How does a small protein grip a surface where exposed β-strand backbone, greasy side chains and acidic groups all lie close together? Backbone calls for well-aligned hydrogen bonds and hydrocarbon for a close fit, while a carboxylate is costly to bury without a polar partner. That is the problem posed by this site on a bacterial VOC domain-containing protein, approached here with a 64-residue minibinder. All structures and outcomes below come from a structural model, so they are plausible predictions that no experiment has checked.

The target: MIDLQQTYHTGVLVPCIEAATRELPIAWCEVQDFVIPVWTSEHRQLTELRLKYTYAKEGPHRIELIEGEPGSFWDGAAHPGVHHIGVWADDVGVQTQQCVEAGWVVELAGQSPEDGYGVFSYLRSPAGFRVELVEAGSETIF

The starting binder: VPEGFETYRVTARRDGDTVTVTLSFNVETMTPEMIRRPIAYWVEAQLSVAAKQRARRLGLEPAR

Co-folded model of the target and the binder:
Amino acid sequence: MIDLQQTYHTGVLVPCIEAATRELPIAWCEVQDFVIPVWTSEHRQLTELRLKYTYAKEGPHRIELIEGEPGSFWDGAAHPGVHHIGVWADDVGVQTQQCVEAGWVVELAGQSPEDGYGVFSYLRSPAGFRVELVEAGSETIF
Amino acid sequence: VPEGFETYRVTARRDGDTVTVTLSFNVETMTPEMIRRPIAYWVEAQLSVAAKQRARRLGLEPAR
């Protein structure tokens, strides 16, 4: 399941990362801009999405800014604002499956459910919370 | 390619006990310094997941 003591970020969708970092002028990590195939509940297959993200450089709790493609899960132009709580997971696949068995819905994951969800997953609780589980163990994400 | 940042692609697949992580970089827009971090992160994360999946298949305790 989810260990809330391992919460490390709040994910915020923005229309434009450059503008957002100017508005909140703290130290930000180098912005990552990449394409990755992800599984979504909408398409139920791997779909390539592009996104940009950064984290606040200082912790322990960090703001994550995300700028995603129009119409995508991370579309910050259409849906700016707080998007999810990010939690380190010791085993993303096992913990995601435990959440599914408890009635949570997987909205997006790094791999299909059949392939074990991958290195991250986004889960919607029955109450409507969105949580991202991220494979623990690497400070290189920052 | 967006201003100040570079696009790269990352994929991963597992075939038995082999995990393949593929990273493709645009070297006209990404420097060696910008490339090191995505390599370190994605390889480390994919290897962590692969090691846990293998341990579960073999009935072993997960590596820490």
């Amino acid at each position: 399941m989810i260990d809330l003591q391992q919460t490390y970020h709040t994910g915020v969708l923005v229309p434009c990362i450059e503008a957002a970092t100017r508005e909140l002028p703290i130290a930000w990590c180098e912005v990552q801009d990449f394409v990755i195939p992800v599984w979504t509940s909408e398409h139920r297959q791997l779909t390539e999405l592009r996104l940009k993200y950064t984290y606040a450089k200082e912790g322990p709790h960090r703001i994550e800014l995300i700028e995603g493609e129009p119409g995508s899960f991370w579309d910050g132009a259409a849906h700016p604002g707080v998007h999810h709580i990010g939690v380190w997971a010791d085993d993303v696949g096992v913990q995601t499956q435990q959440c599914v068995e408890a009635g949570w819905v997987v909205e997006l994951a790094g791999q299909s459910p059949e392939d074990g969800y991958g290195v991250f997953s986004y889960l919607r609780s029955p109450a409507g919370f969105r949580v991202e589980l991220v494979e623990a163990g690497s400070e290189t994400i920052f | 390619v967006p201003e100040g940042f570079e696009t790269y692609r990352v994929t991963a697949r597992r075939d038995g006990d082999t995990v393949t992580v593929t990273l493709s970089f645009n070297v006209e827009t990404m420097t060696p310094e910008m490339i090191r971090r995505p390599i370190a992160y994605w390889v480390e994360a994919q290897l962590s997941v692969a090691a846990k999946q293998r341990a579960r298949r073999l009935g072993l305790e997960p590596a820490r």

At the outset, the binder's first strand, through Y8 and V10, pairs with the target strand running from D33 to V35. Its helix lies across target V119, E135 and T140 and reaches the acidic loop at target D90 and D91. Every change is made in the binder, and each variant is compared with the parent, the best design up to that point.

The first variant is S24A, in the binder's second strand, where the serine has no steady contact with the target. It is predicted to bind more weakly. The alanine makes no contact either, while binder A40 and Y41 come away from target T140. The cause may be indirect, since alanine is a poor strand former.

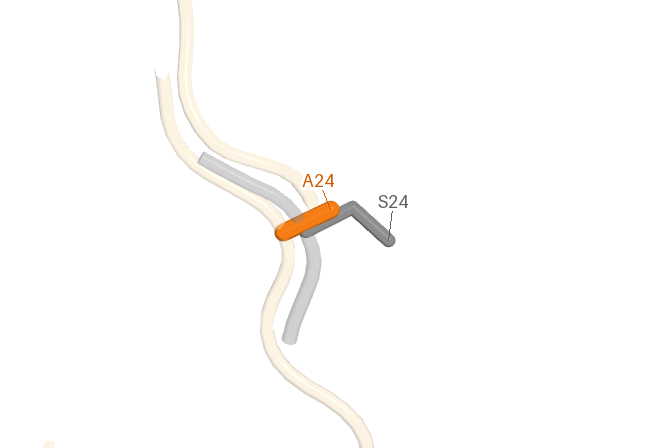
S24A, with the old side chain gray and the new one orange; target residues, blue in these close-ups, are too distant to appear here. Only one of the repeated predictions is pictured each time, with dashes for its possible hydrogen bonds; the discussion ignores those that don't recur across predictions.

T7K and V10A come together in the first strand. T7 only grazes the target, whereas V10 rests on target F34 and I36 and pairs with the backbone of V35. Predicted affinity falls sharply, and the model finds no convincing way to dock the binder. Trimming the valine plausibly removes both packing and strand stability, though the lysine may share the blame.

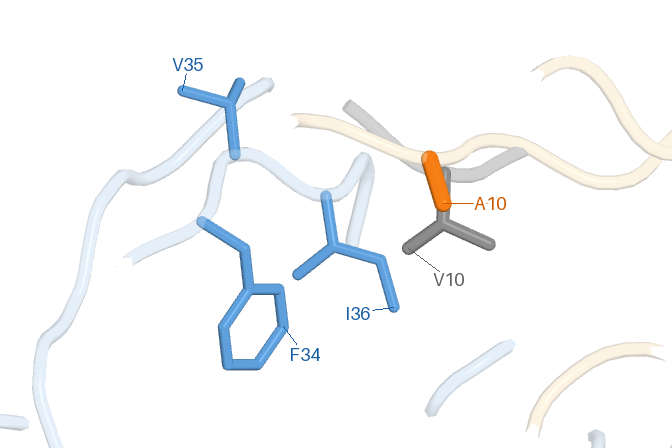
V10A beside target F34, V35 and I36, with the variant overlaid on the parent's pose.

Next, T22V alters a second-strand residue with no lasting target contact, and Q46T a helix residue lying against target V119. The pair is predicted to be advantageous and becomes the parent. The new side chains merely brush the target, V22 at P37 and T46 at V119, but the binder shifts. Its P2 now meets target V35, its F5 meets D33 and F34, and the second strand takes over the backbone pairing through S24 and N26. The gain probably comes from this reseating, and neither change can be credited alone.

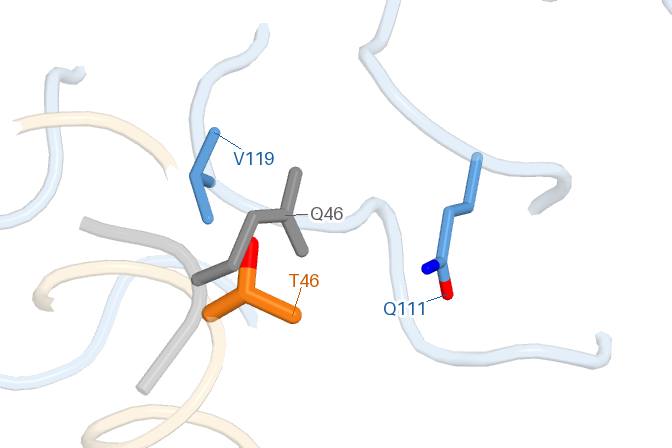
Q46T with target Q111 and V119.

S48R puts a long, positive side chain on the helix, where the serine lightly touches target E135. This variant is predicted to bind much more weakly. Instead of forming a salt bridge with the glutamate, the arginine hydrogen-bonds to the backbone of target A136 and leans on G137. The pose moves, and binder F5 loses its hold on target D33, F34 and R50. Arginine seems too bulky for this spot.

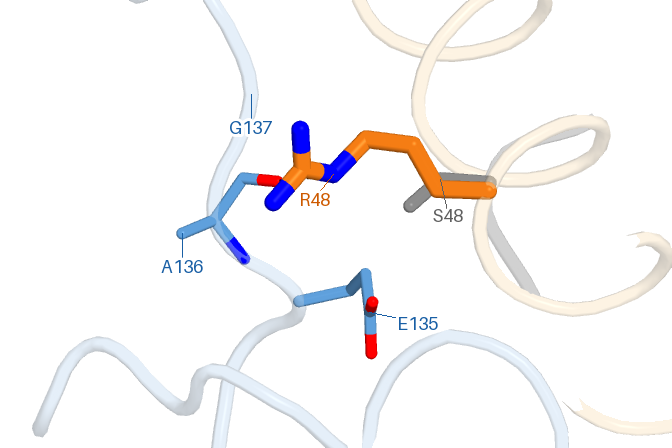
S48R near target E135, A136 and G137.

N26Y and K52R alter opposite ends of the interface. N26 bonds to target D33 through both backbone and side chain, while K52 bonds to the backbone of target D90, lies against D91 and forms a salt bridge with E135. Predicted affinity falls. R52 keeps those interactions and adds a salt bridge to D91, but Y26 gives up the side-chain bond to D33, and binder Q53 loses its bond to target D115. Those losses may outweigh the added charge pairing, although the two changes cannot be separated.

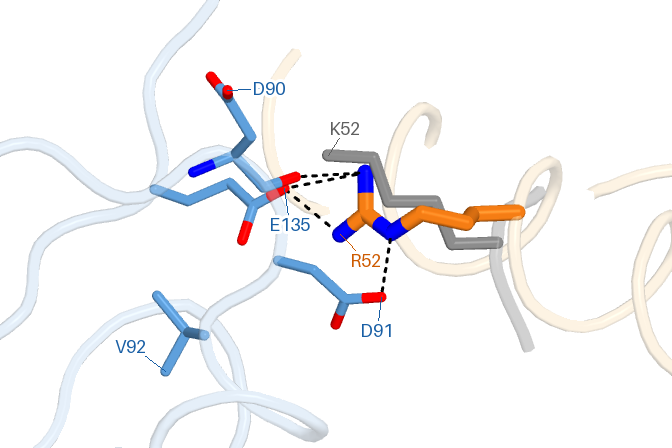
K52R among target D90, D91, V92 and E135.

A45M enlarges a helix residue that sits against target V119 and E135. The change is predicted to be severely damaging. Methionine keeps both neighbors and reaches target G137, but the binder is displaced, pulling its P2 off target V35 and its F5 off F34 and V35. Alanine's small size is probably what lets the helix sit so close.

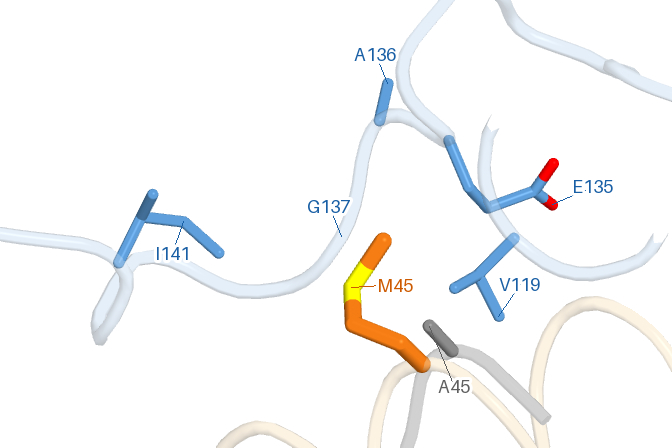
A45M with target V119, E135, A136, G137 and I141.

N26K changes only the asparagine that hydrogen-bonds to target D33. The variant is predicted to bind more weakly. Backbone pairing survives, but the side-chain bond goes, and the new positive charge lands near target R50. Repulsion may contribute, though tyrosine lost the same bond, which suggests that asparagine's short amide is the useful feature.

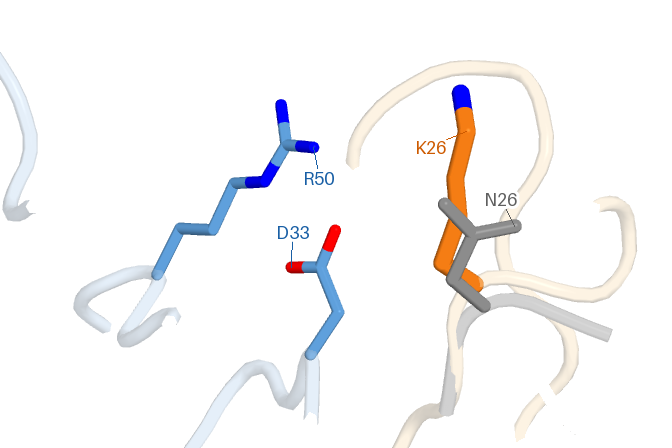
N26K alongside target D33 and R50.

Q53L replaces a helix glutamine that hydrogen-bonds to the backbone of target D115. Predicted affinity drops steeply, and no reliable bound arrangement emerges. Leucine is similar in size but has no polar group on its side chain, so the likely cost is the bond tying this part of the helix to the target.

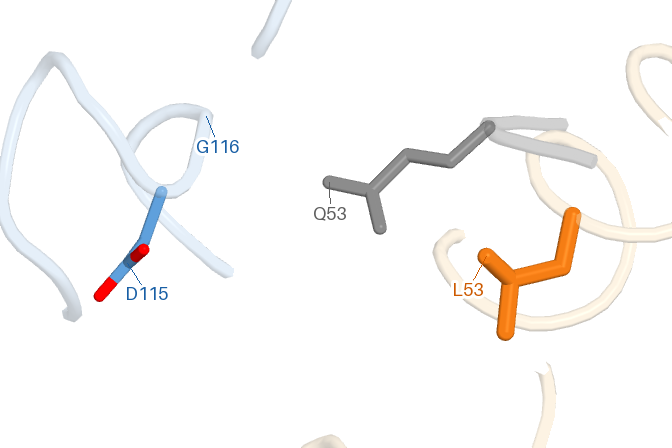
Q53L near target D115 and G116, with the variant overlaid on the parent's pose.

Y41M and V49A both fall on the helix. Y41 bonds to the backbone of target E135 and rests on I141, and V49 fits against target V119 and E135. Together they are predicted to be very damaging. M41 still meets I141 but loses the hydrogen bond, A49 scarcely reaches its neighbors, and binder Q53 lets go of target D115. The helix appears to loosen, with either change a possible cause.

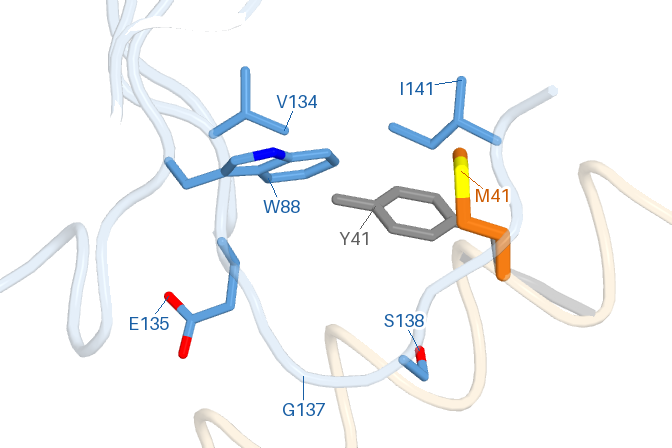
Y41M amid target W88, V134, E135, G137, S138 and I141.

S24F revisits a serine that, in the current parent, pairs with the backbone of target V35. The change is predicted to be tolerated, with no clear gain, and the parent stays. Phenylalanine preserves the pairing and adds packing against target V35 and E48. Evidently there is room for a ring here, but filling it earns little.

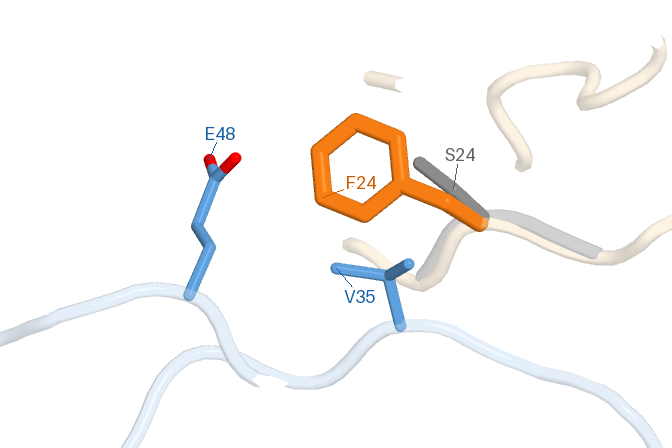
S24F next to target V35 and E48.

S24A is now tried on this parent, at the same serine paired with target V35. It is predicted to bind far more weakly, and the model cannot settle on a pose. The contacts alone do not explain this, because alanine offers the same backbone groups. One reading that fits every variant here is that serine and phenylalanine both support a strand better than alanine does.

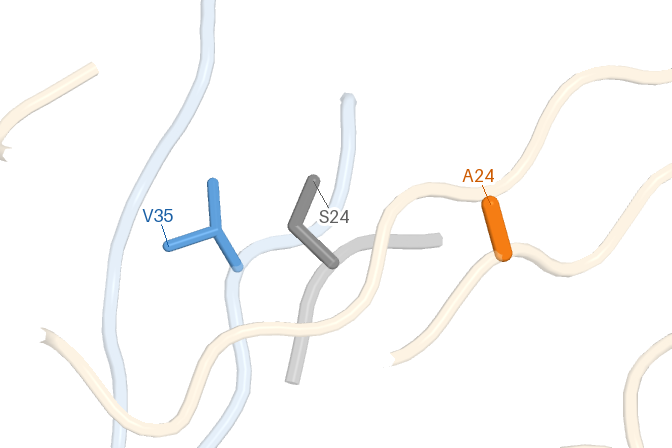
S24A beside target V35, with the variant overlaid on the parent's pose.

W42Q swaps a large aromatic for a polar amide, where the helix tryptophan presses on target I36, V119 and F120. Predicted affinity rises, and the change is carried forward. Glutamine only skims those residues, but binder L23 gains contact with target F34, M34 makes a backbone bond to target Q32, and E44 meets target E139. Perhaps the tryptophan was crowding the interface, and removing it lets the surrounding residues settle.

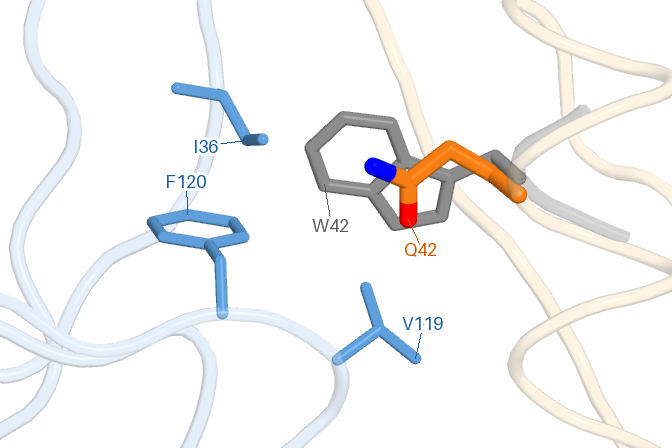
W42Q facing target I36, V119 and F120.

P38Q replaces a helix proline that makes only glancing contact with target Q32. This variant is predicted to bind more tightly and becomes the parent. The glutamine hydrogen-bonds to target Q32 and Y53 and lies against F34. Binder S48 also gains a bond to target E135, while the bonds made by binder M34 and Y41 lapse. An amide that can both donate and accept hydrogen bonds seems well matched to these polar neighbors, and losing proline may also steady the helix.

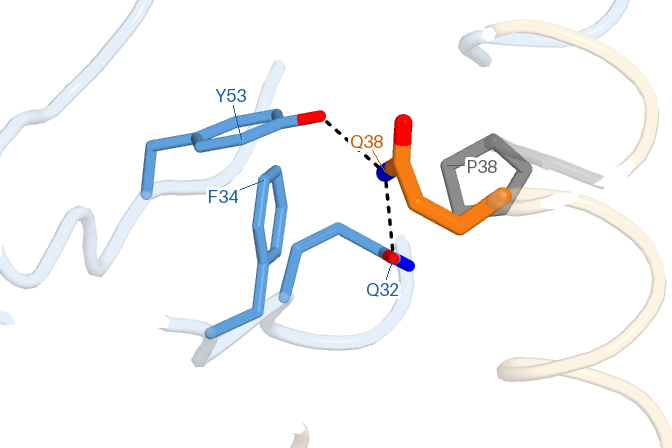
P38Q with target Q32, F34 and Y53.

L58E adds a negative charge late in the helix, at a leucine with no regular target contact. Predicted affinity is essentially unchanged, and the parent is kept. The glutamate also stays clear of the target, which probably explains the indifference, although binder R37 loses its bond to the backbone of target F142.

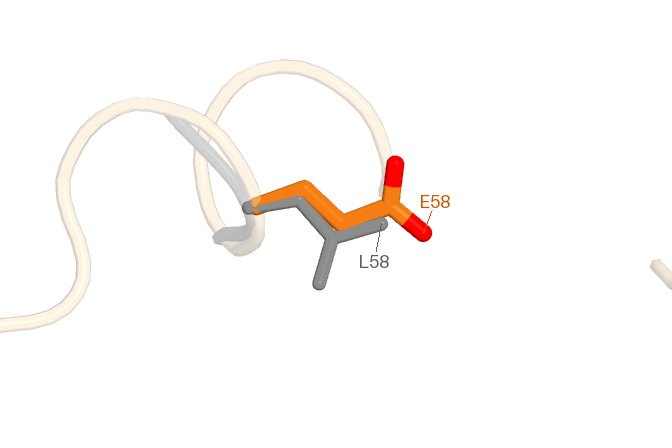
L58E, with no target residue near enough to show.

F25Y and Q42H alter two residues around target F34. The second-strand F25 rests on it, and Q42 lightly touches it along with target I36 and V119. The combination is predicted to be damaging. Y25 still meets F34 and H42 remains marginal, but binder Q38 loses its bond to target Q32 and its contact with F34. Either the added hydroxyl or the stiffer ring could be disturbing that glutamine.

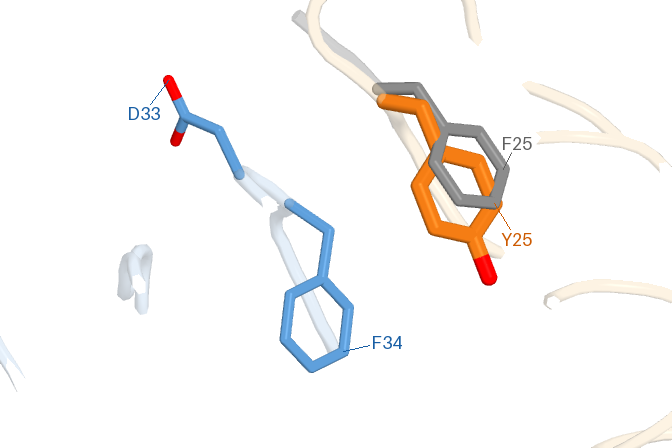
F25Y beside target D33 and F34.

Q53V is paired with R64V. Q53 bonds to the backbone of target D115, while R64, at the binder's tip, has no consistent target contact. Predicted affinity falls a long way. Neither valine engages the target, and binder K52 slips off target D91 while R37 loses its bond to F142. R64V is untested alone, but the earlier leucine result points to the loss of Q53 as the likelier cause.

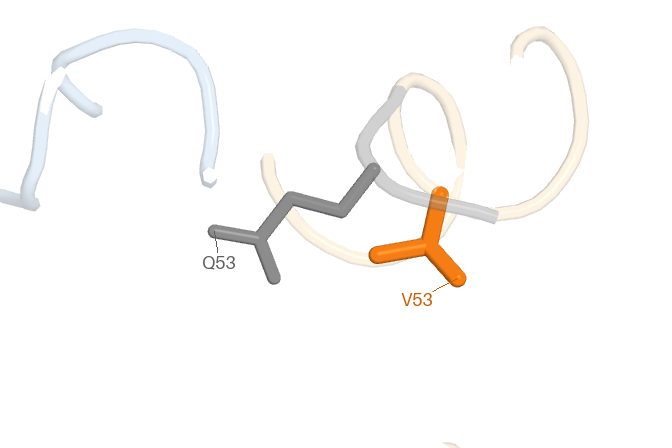
Q53V, with the parent overlaid on the variant's pose and no target residue close enough to show.

The best design overall carries T22V, P38Q, W42Q and Q46T. It is predicted to bind much more tightly than the starting binder, through an interface modelled with confidence.

Its sequence: VPEGFETYRVTARRDGDTVTVVLSFNVETMTPEMIRRQIAYQVEATLSVAAKQRARRLGLEPAR

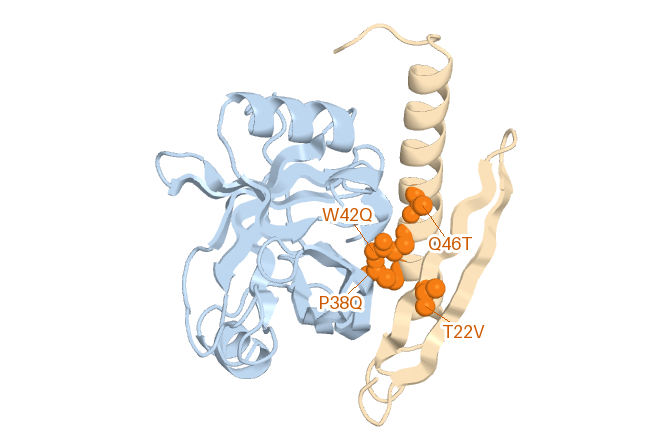
The final complex, with the target pale blue, the binder pale orange and the side chains that differ from the start as orange spheres.

For this target, the predictions favor a binder that pairs one strand with the backbone of target D33 and V35. That means asparagine at binder position 26, and serine or phenylalanine rather than alanine at 24. Hydrophobic side chains at binder 5, 23 and 25 cover target F34, with glutamine at 38 bonding to neighboring target Q32 and Y53.

Along the binder's helix, the predictions favor modest side chains facing target V119 and E135: glutamine over tryptophan at 42, alanine at 45, serine at 48 and valine at 49. At one end, R37 holds the backbone of target T140 and F142, and Y41 rests on target I141. At the other, K52 and R56 pair with target E135 and D91, and Q53 bonds to the backbone of target D115. The things to avoid are bulk at binder 45 or 48, a positive charge beside target R50, and a hydrocarbon side chain in place of Q53.